Biochemist: The target is the regulatory protein RecX from Anaerocolumna.

Target sequence: MIITDLEECNKNKVKVYIDERYCFILYDREIRKYGLEKEKEIPDALVDELTNSFVKKAKKKAMDLLKNMDRTETEIKRKLEYSGYTEEIIEEAIEYVKSYHYIDDLRYACNYIHLKKQIKSRRQILGELKQKGISDTDIEEALFAEYDNEEEAIQREISKKVRDVEDLSRDEKQKLAAKLYRKGYGMDLIRRYMKLDS

Starting binder sequence: SDPNARRALELLAEYRQFKDEMTKEEQMRILRRTAISANLFVMKKEDEGDDDDDEDEVAYERNLVLEMMAEQERVAQ

Here is the predicted structure of the unmutated complex.
């Protein structure tokens, strides 16, 4: 394998390119220690040693992100990319945490829906889970399993504002109904629970 | 007194004390976080090359927790 570039990033860090691919980032002292130079061959055994070291670091980073908080696969990927790990190393770290069920997007979606179903509309929850990078298949399966009563959600939203909707003026009803519509509740549910048709 | 080792043992003790008051999801969540913290400690000690009594205890408890998680997953199917 041939070192094709050594790109300085920070004062003491260098991106190492091998066969025109970004492979890893090293400190200046490591570059000197291993005698790495542009257009010079790098032993396959050293590349393997460094790759294994970075895979272990990426696994530790992924687990550190997960020890106190559930996260989606996409969030872990993005955080590892931001840390400078390459796609191959990230894929190994992701496979590792998936194999132990430390991450599971379907489980994440189910738990999110369970916690939010009483205060958020179906459409709002769907949009938020898509924004977290969960697949449409997992979202649909999670909604089918966990989101069973949008009527309770809209009633709870209304009860936060008023004890009896009949105590609201016409203008107040219209404002609350518009707010519920912007939160993603369907117009049939809004009319029913705001009592707009009488 | 490594923070990850302490965290793993504390979570496992909480699970053992209160598991009958937990839902299945809460049980799996606490076991999962126990396993993560234990594994972080074991991986750190592997890098250092040290072989101490705390490492052996935490590694044993990690493997036990991983077996509990696998058993619960089989039953849920």
């Amino acid at each position: 394998m041939i070192i094709t570039d050594l790109e300085e990033c920070n004062k003491n860090k260098v991106k190492v390119y091998i066969d025109e691919r970004y492979c890893f980032i090293l400190y200046d002292r490591e570059i000197r220690k291993y005698g790495l130079e542009k257009e010079k061959e790098i032993p396959d055994a050293l590349v393997d040693e460094l790759t294994n070291s970075f895979v272990k670091k990426a696994k530790k980073k992924a687990m550190d992100l997960l020890k106190n908080m559930d996260r989606t696969e996409t969030e872990i990927k993005r955080k590892l990319e931001y840390s400078g790990y390459t796609e191959e190393i990230i894929e190994e770290a992701i496979e590792y945490v998936k194999s132990y069920h430390y991450i599971d997007d379907l489980r994440y979606a189910c738990n999110y829906i369970h916690l939010k179903k009483q205060i958020k509309s179906r459409r709002q929850i769907l949009g938020e889970l898509k924004q977290k990078g969960i697949s449409d298949t997992d979202i649909e399966e999670a909604l089918f399993a966990e989101y069973d009563n949008e009527e309770e959600a809209i009633q709870r939203e209304i009860s936060k504002k008023v004890r009896d909707v009949e105590d609201l003026s016409r203008d107040e009803k219209q404002k609350l109904a518009a707010k519920l519509y912007r939160k993603g509740y369907g117009m049939d549910l809004i009319r029913r629970y705001m009592k707009l048709d009488s | 007194s490594d923070p990850n080792a302490r965290r793993a043992l504390e979570l496992l003790a909480e699970y053992r004390q209160f598991k009958d008051e937990m839902t299945k999801e809460e049980q799996m969540r606490i076991l999962r976080r126990t396993a993560i913290s234990a594994n972080l400690f074991v991986m750190k000690k592997e890098d250092e090359g040290d072989d101490d009594d705390d490492e052996d205890e935490v590694a044993y408890e990690r493997n036990l927790v991983l077996e509990m998680m696998a058993e619960q997953e089989r039953v849920a199917q």

Structural biologist: Every structure and every effect on binding here comes from a prediction model, not a laboratory test.

Biochemist: Does the binder tolerate aspartate in place of Asn4 and methionine in place of Gln72?

Structural biologist: Yes, and predicted affinity even improves. Asn4, in the first helix, only grazes the target's Lys67, whereas negatively charged aspartate forms a salt bridge with it. Position 72, in the third helix, makes no lasting contact either way. Elsewhere, the binder's Asn39 gains a hydrogen bond to the target's Tyr102, and its Met69 settles against the target's Tyr100. Neither change can claim the gain alone, and both enter the baseline.

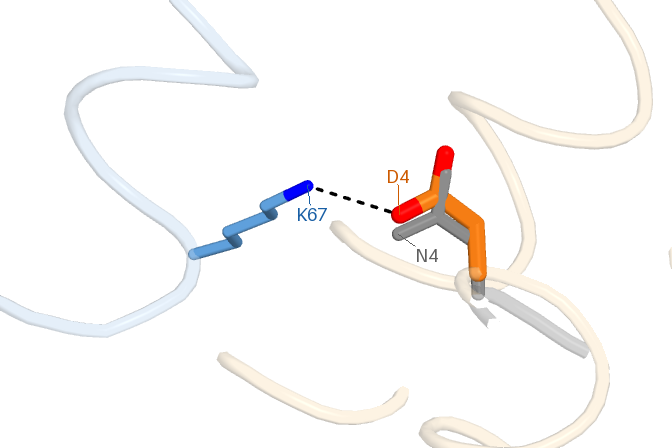
Aspartate in place of the binder's Asn4 beside the target's Lys67, with the old side chain gray, the new one orange and target residues blue. These views use one predicted model apiece and draw its polar contacts as dashes; the text counts only contacts that most of the models share.

Biochemist: Describe the change in predicted affinity with glutamate in place of Met28 and histidine in place of Asn39.

Structural biologist: It rises. Both sit in the binder's second helix, where position 28 has no steady partner before or after. Asn39 already rests on the target's Met63 and hydrogen-bonds to Tyr96 and Tyr102. Histidine keeps all that and also packs against Tyr96, Tyr100 and Tyr102. A small polar ring plausibly suits this tyrosine cluster, offering both a flat face and hydrogen-bonding nitrogens. Both changes join the baseline.

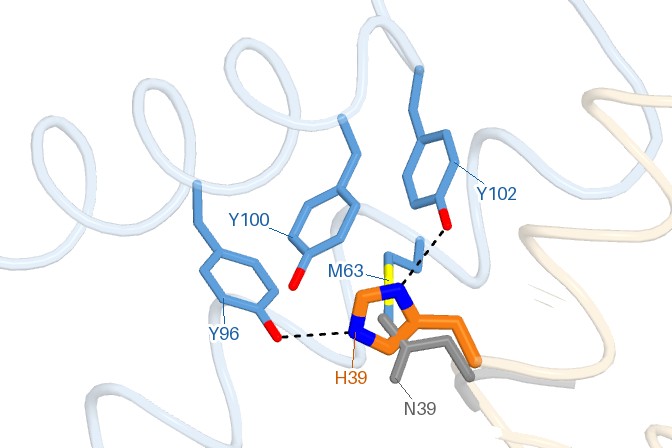
Histidine in place of the binder's Asn39, with the target's Met63, Tyr96, Tyr100 and Tyr102.

Biochemist: How's binding affected by lysine in place of Arg32 and leucine in place of His39?

Structural biologist: Very negatively in the prediction, which no longer places the binder with confidence. In the baseline, Arg32 on the second helix pairs with the target's Asp70 and lies against Tyr102 and Arg107. Lysine lacks arginine's flat tip, and leucine cannot make histidine's hydrogen bonds. Either could matter, but there are no reliable new contacts to judge by. The baseline stays.

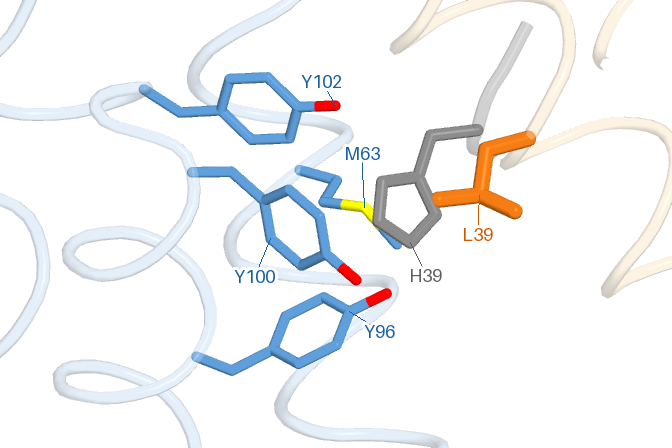
Leucine in place of the binder's His39, with the target's Met63, Tyr96, Tyr100 and Tyr102.

Biochemist: Is leucine tolerated in place of both Ile36 and His39?

Structural biologist: No, much of the predicted affinity is lost. At 36, in the second helix, leucine touches the same target residues as isoleucine: Met63, Leu66, Lys67 and Tyr102. At 39 it keeps only Met63, giving up the tyrosines and their hydrogen bonds. That makes position 39 the likelier cause, and neither change is kept.

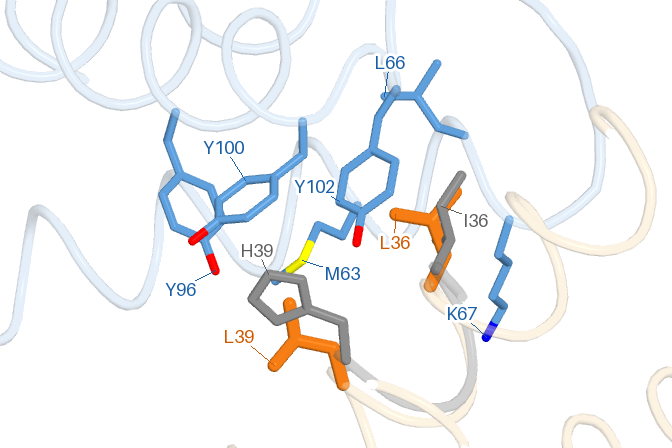
Leucines in place of the binder's Ile36 and His39, with the target's Met63, Leu66, Lys67, Tyr96, Tyr100 and Tyr102.

Biochemist: What happens to predicted affinity with proline in place of Asp4 and methionine in place of Arg29?

Structural biologist: It falls sharply, so both are dropped. Proline loses the bridge to the target's Lys67 and might disturb the first helix. Arg29, in the second helix, brushes the target's Asp70 and Asn111, while methionine holds on to nothing. The binder's Glu28 gains a bridge to the target's Arg107, but Arg33 loses its bridge to Asp70, and Glu25 comes near the target's like-charged Glu146. Poorer charge matching may contribute.

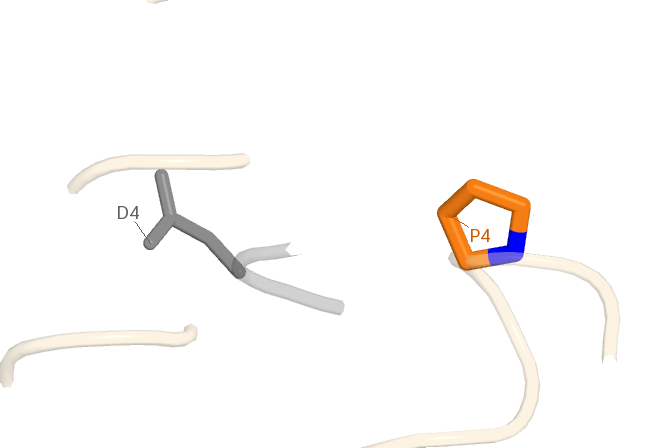
Proline in place of the binder's Asp4, with the old binder laid onto the new pose and no target residue close enough to draw.

Biochemist: How does binding respond to arginine in place of Asp4 and alanine in place of Leu40?

Structural biologist: Negatively, by the prediction. Arginine bridges to the target's Asp64 but brings positive charge close to Lys67. Leu40, in the second helix, lies against the target's Lys60, Met63 and Asp64, and little alanine only skims the latter two. The binder's Asp47 also loses its bridge to the target's Lys56. Lost packing and repulsion could both contribute, and the baseline stands.

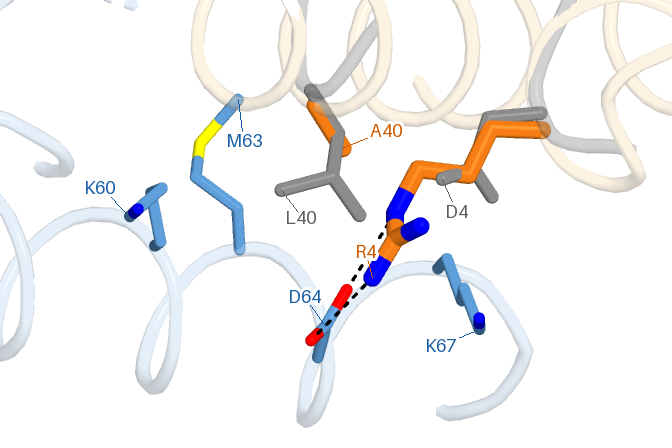
Alanine in place of the binder's Leu40 and arginine in place of Asp4, with the target's Lys60, Met63, Asp64 and Lys67.

Biochemist: Can the binder take leucine in place of Ile36 and glutamine in place of Ser37?

Structural biologist: Yes, with predicted affinity about unchanged. Leucine again preserves isoleucine's contacts, and glutamine, like serine, just skirts the target's Lys67. The binder's Asp4 and Arg32 lose salt bridges, while its Ala35 gains a backbone hydrogen bond to the target's Tyr102. This strengthens the suspicion that losing His39 drove the drop with two leucines. With no gain, the baseline remains.

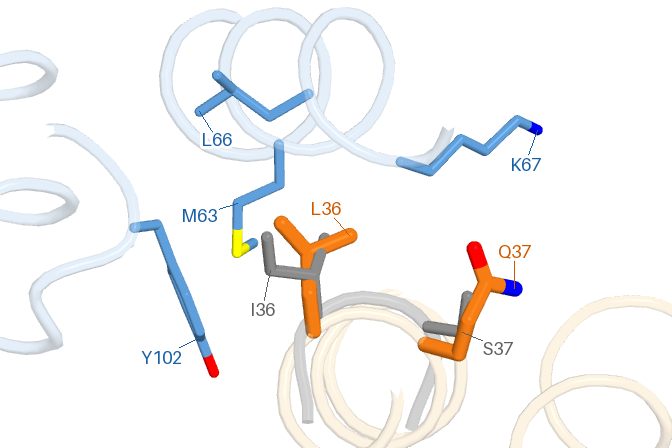
Leucine in place of the binder's Ile36 and glutamine in place of Ser37, with the target's Met63, Leu66, Lys67 and Tyr102.

Biochemist: Describe the predicted effect of glutamate in place of Asp4 and isoleucine in place of Glu25.

Structural biologist: Predicted affinity falls steeply. Glutamate has the same charge as aspartate but does not hold the target's Lys67. Glu25, in the second helix, hardly meets the target's Asn111, whereas isoleucine packs against Asn111 and His114. The binder's Ala35 slips off the target's Tyr102. These shifts don't readily explain so large a drop, and neither change is kept.

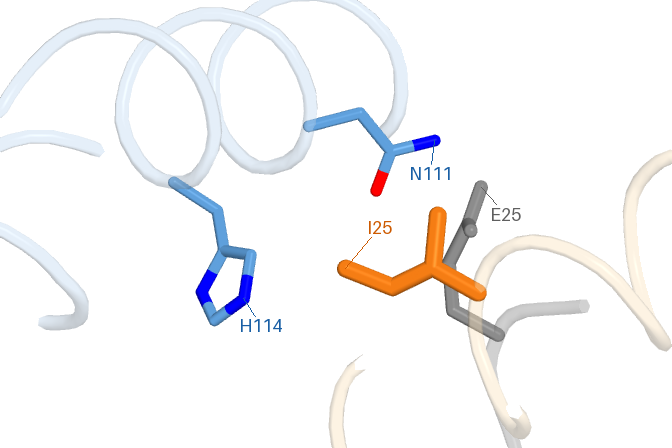
Isoleucine in place of the binder's Glu25, with the target's Asn111 and His114.

Biochemist: How's binding affected by alanine in place of Glu25 and tyrosine in place of His39?

Structural biologist: It is predicted to suffer badly. Alanine gives up only a faint contact. Tyrosine lies against the target's Lys59, Met63 and Tyr96, but loses Tyr100, Tyr102 and the hydrogen bonds. The binder's Arg32 and Arg33 also let go of the target's Asp70. Perhaps the larger ring cannot sit where histidine does. The baseline is unchanged.

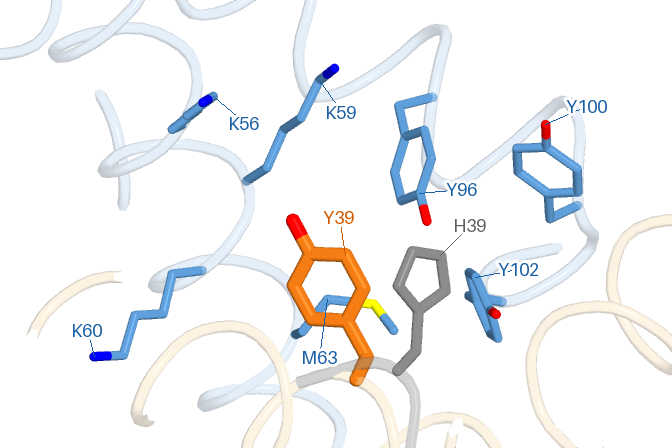
Tyrosine in place of the binder's His39, with target residues including Lys59, Met63, Tyr96, Tyr100 and Tyr102.

Biochemist: Are lysine in place of Asp4 and phenylalanine in place of Met69 tolerated?

Structural biologist: Yes, predicted affinity stays about level. Lysine loses the bridge to the target's Lys67. The binder's Met69, in the third helix, rests on the target's Tyr100, and phenylalanine extends that packing to Tyr102. The effects may offset each other, but the bridge from position 4 seems dispensable. The baseline stays.

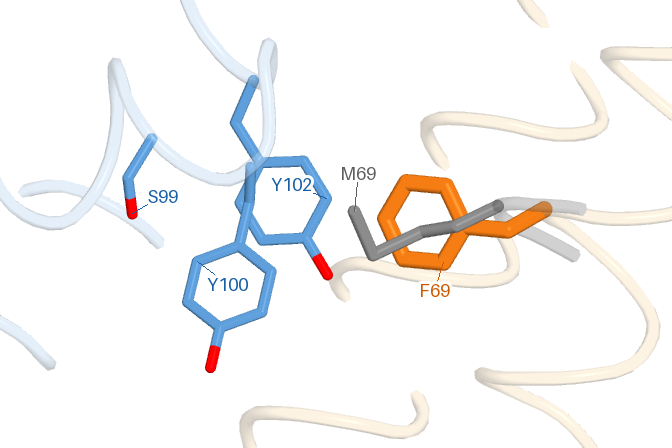
Phenylalanine in place of the binder's Met69, with the target's Ser99, Tyr100 and Tyr102.

Biochemist: What does predicted affinity do with glutamine in place of Glu21 and leucine in place of Glu61?

Structural biologist: It rises. Neither position, in the first and third helices respectively, steadily touches the target before or after. Elsewhere, the binder's Glu28 now packs and forms a salt bridge with the target's Arg107, while its Asp47 loses the bridge to Lys56. The contacts don't clearly explain the gain, though shedding negative charge from an acidic binder might help indirectly. This design becomes the baseline.

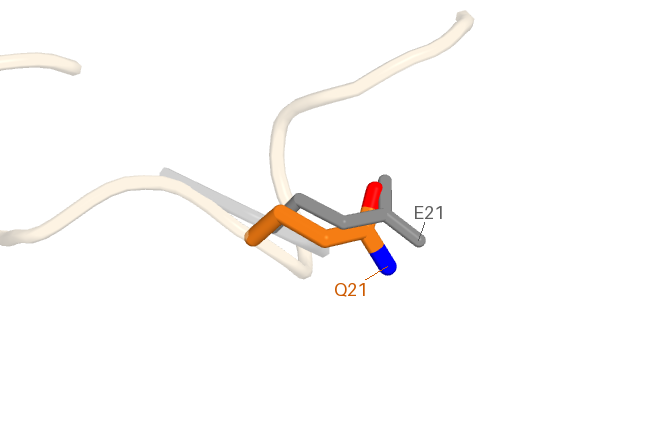
Glutamine in place of the binder's Glu21, with no target residue close enough to draw.

Biochemist: How does binding fare with lysine in place of Arg33 and aspartate in place of Glu55?

Structural biologist: It isn't really affected in the prediction. Arg33, in the second helix, lies against the target's Lys67 and Asn68, hydrogen-bonds to the Asn68 backbone and bridges to Asp70. Lysine keeps only the packing on Asn68. Position 55, in the third helix, has no steady contact either way. Arg33 thus seems less essential than its contacts suggest, but the baseline holds.

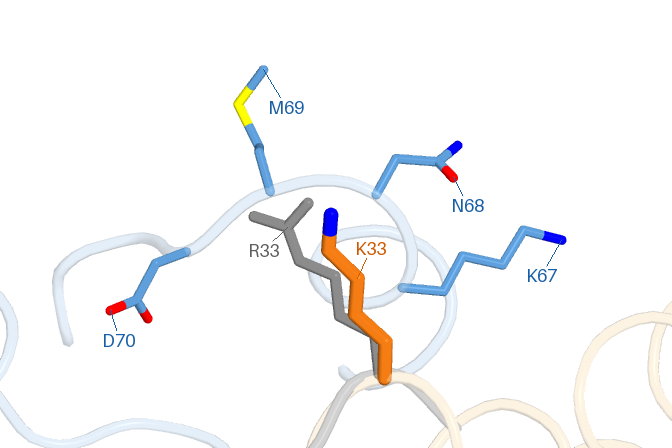
Lysine in place of the binder's Arg33, with the target's Lys67, Asn68, Met69 and Asp70.

Biochemist: Does the binder tolerate alanine in place of Glu28 and leucine in place of Met69?

Structural biologist: Yes, with predicted affinity much the same. Alanine abandons the target's Arg107, while leucine covers Tyr100 as methionine does. The binder's Asp47 regains its bridge to the target's Lys56. Exposed salt bridges compete with water, which may be why they trade so cheaply here. Neither change is adopted.

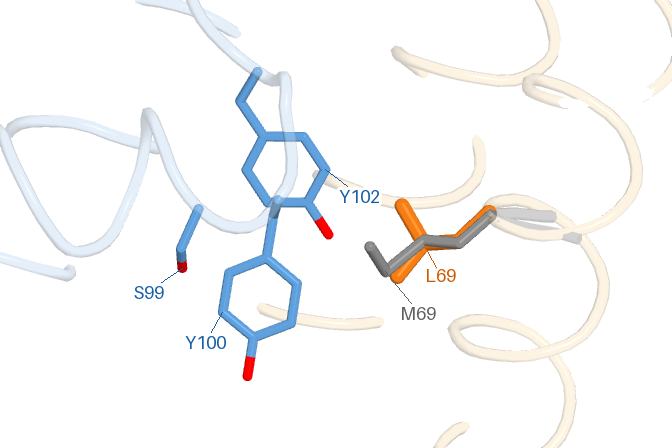
Leucine in place of the binder's Met69, with the target's Ser99, Tyr100 and Tyr102.

Biochemist: Describe the change in predicted affinity with valine in place of Ile36 and methionine in place of His39.

Structural biologist: It falls. The shorter valine no longer reaches the target's Leu66. Methionine retains Met63 and Tyr100 but loses Tyr96, Tyr102 and the hydrogen bonds. The binder's Leu40 and Met43 also lose some packing, suggesting a looser fit along the second helix. The baseline stays.

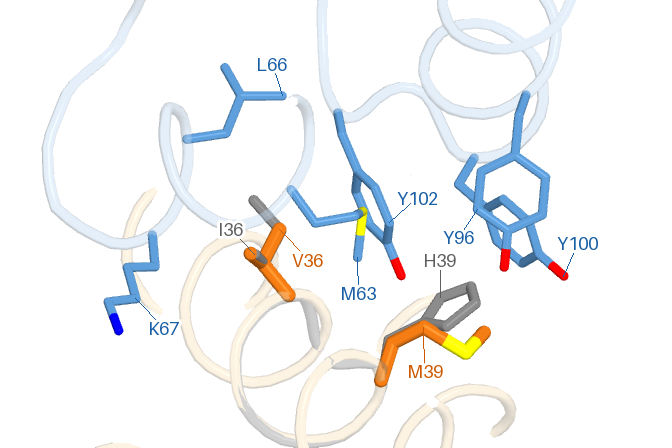
Methionine in place of the binder's His39 and valine in place of Ile36, with the target's Met63, Leu66, Lys67, Tyr96, Tyr100 and Tyr102.

Biochemist: How's binding affected by threonine in place of Asp4 and glutamate in place of Ile36?

Structural biologist: The predicted effect is strongly negative. Threonine loses the bridge to the target's Lys67. Glutamate keeps only Tyr102, leaving Met63, Leu66 and Lys67. Since other designs lose that bridge without a net cost, putting a charge on this greasy patch is the likelier problem. Both are dropped.

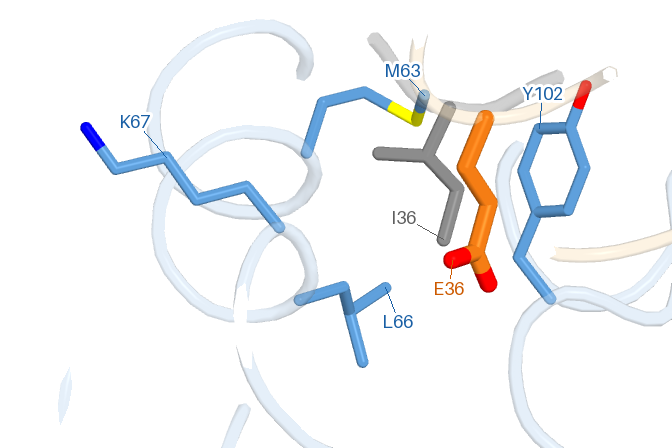
Glutamate in place of the binder's Ile36, with the target's Met63, Leu66, Lys67 and Tyr102.

Biochemist: Are methionine in place of Glu28 and tyrosine in place of His39 tolerated?

Structural biologist: No, predicted affinity drops heavily, and the baseline stands. Methionine loses the target's Arg107, as alanine does without evident harm. Tyrosine keeps Met63 and Tyr96, even hydrogen-bonding to Tyr96, but again misses Tyr100 and Tyr102. The binder's Arg33 also leaves the target's Asn68. Suspicion falls mainly on position 39.

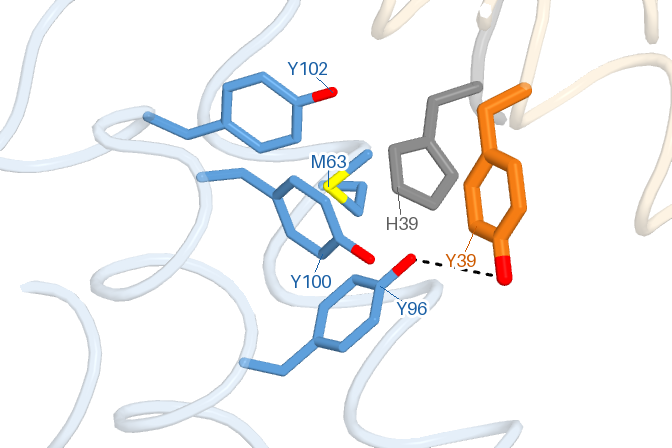
Tyrosine in place of the binder's His39, with the target's Met63, Tyr96, Tyr100 and Tyr102.

Biochemist: Which design comes out best overall?

Structural biologist: The one carrying Asp4, Gln21, Glu28, His39, Leu61 and Met72. It is predicted to bind far better than the starting design, with a confidently modelled interface.

Final binder sequence: SDPDARRALELLAEYRQFKDQMTKEEQERILRRTAISAHLFVMKKEDEGDDDDDEDEVAYLRNLVLEMMAEMERVAQ

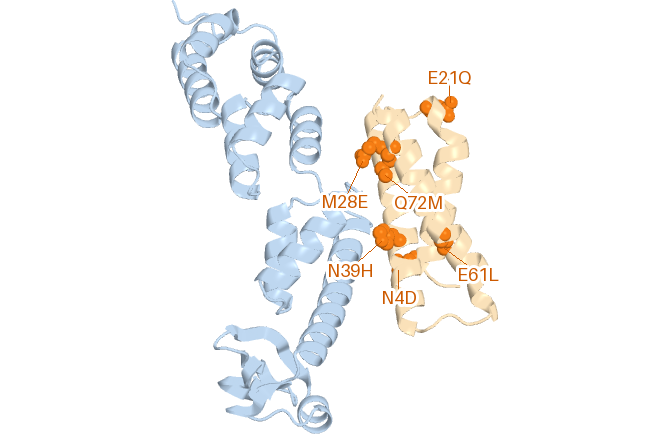
The whole final complex, with the target pale blue, the binder pale orange and side chains that differ from the start as orange spheres.

Biochemist: What does this target want from a binder?

Structural biologist: The predictions favor a helix, here the binder's second, laid across the target's Met63 and its cluster of Tyr96, Tyr100 and Tyr102. At binder position 39 they favor histidine, which both packs and hydrogen-bonds there. Position 36 suits isoleucine or leucine, with Leu40 and Met43 continuing the hydrophobic strip. From the third helix, methionine, leucine or phenylalanine at 69 can cover Tyr100.

Around that core, the favored design matches charges: its Arg29, Arg32 and Arg33 meet the target's Asp70, while its Asp4, Glu28 and Asp47 meet Lys67, Arg107 and Lys60, respectively. Several of these bridges appear individually expendable. The changes to avoid, though each is seen only alongside another, are leucine, methionine or tyrosine at 39, a charged or smaller side chain at 36, and alanine at 40.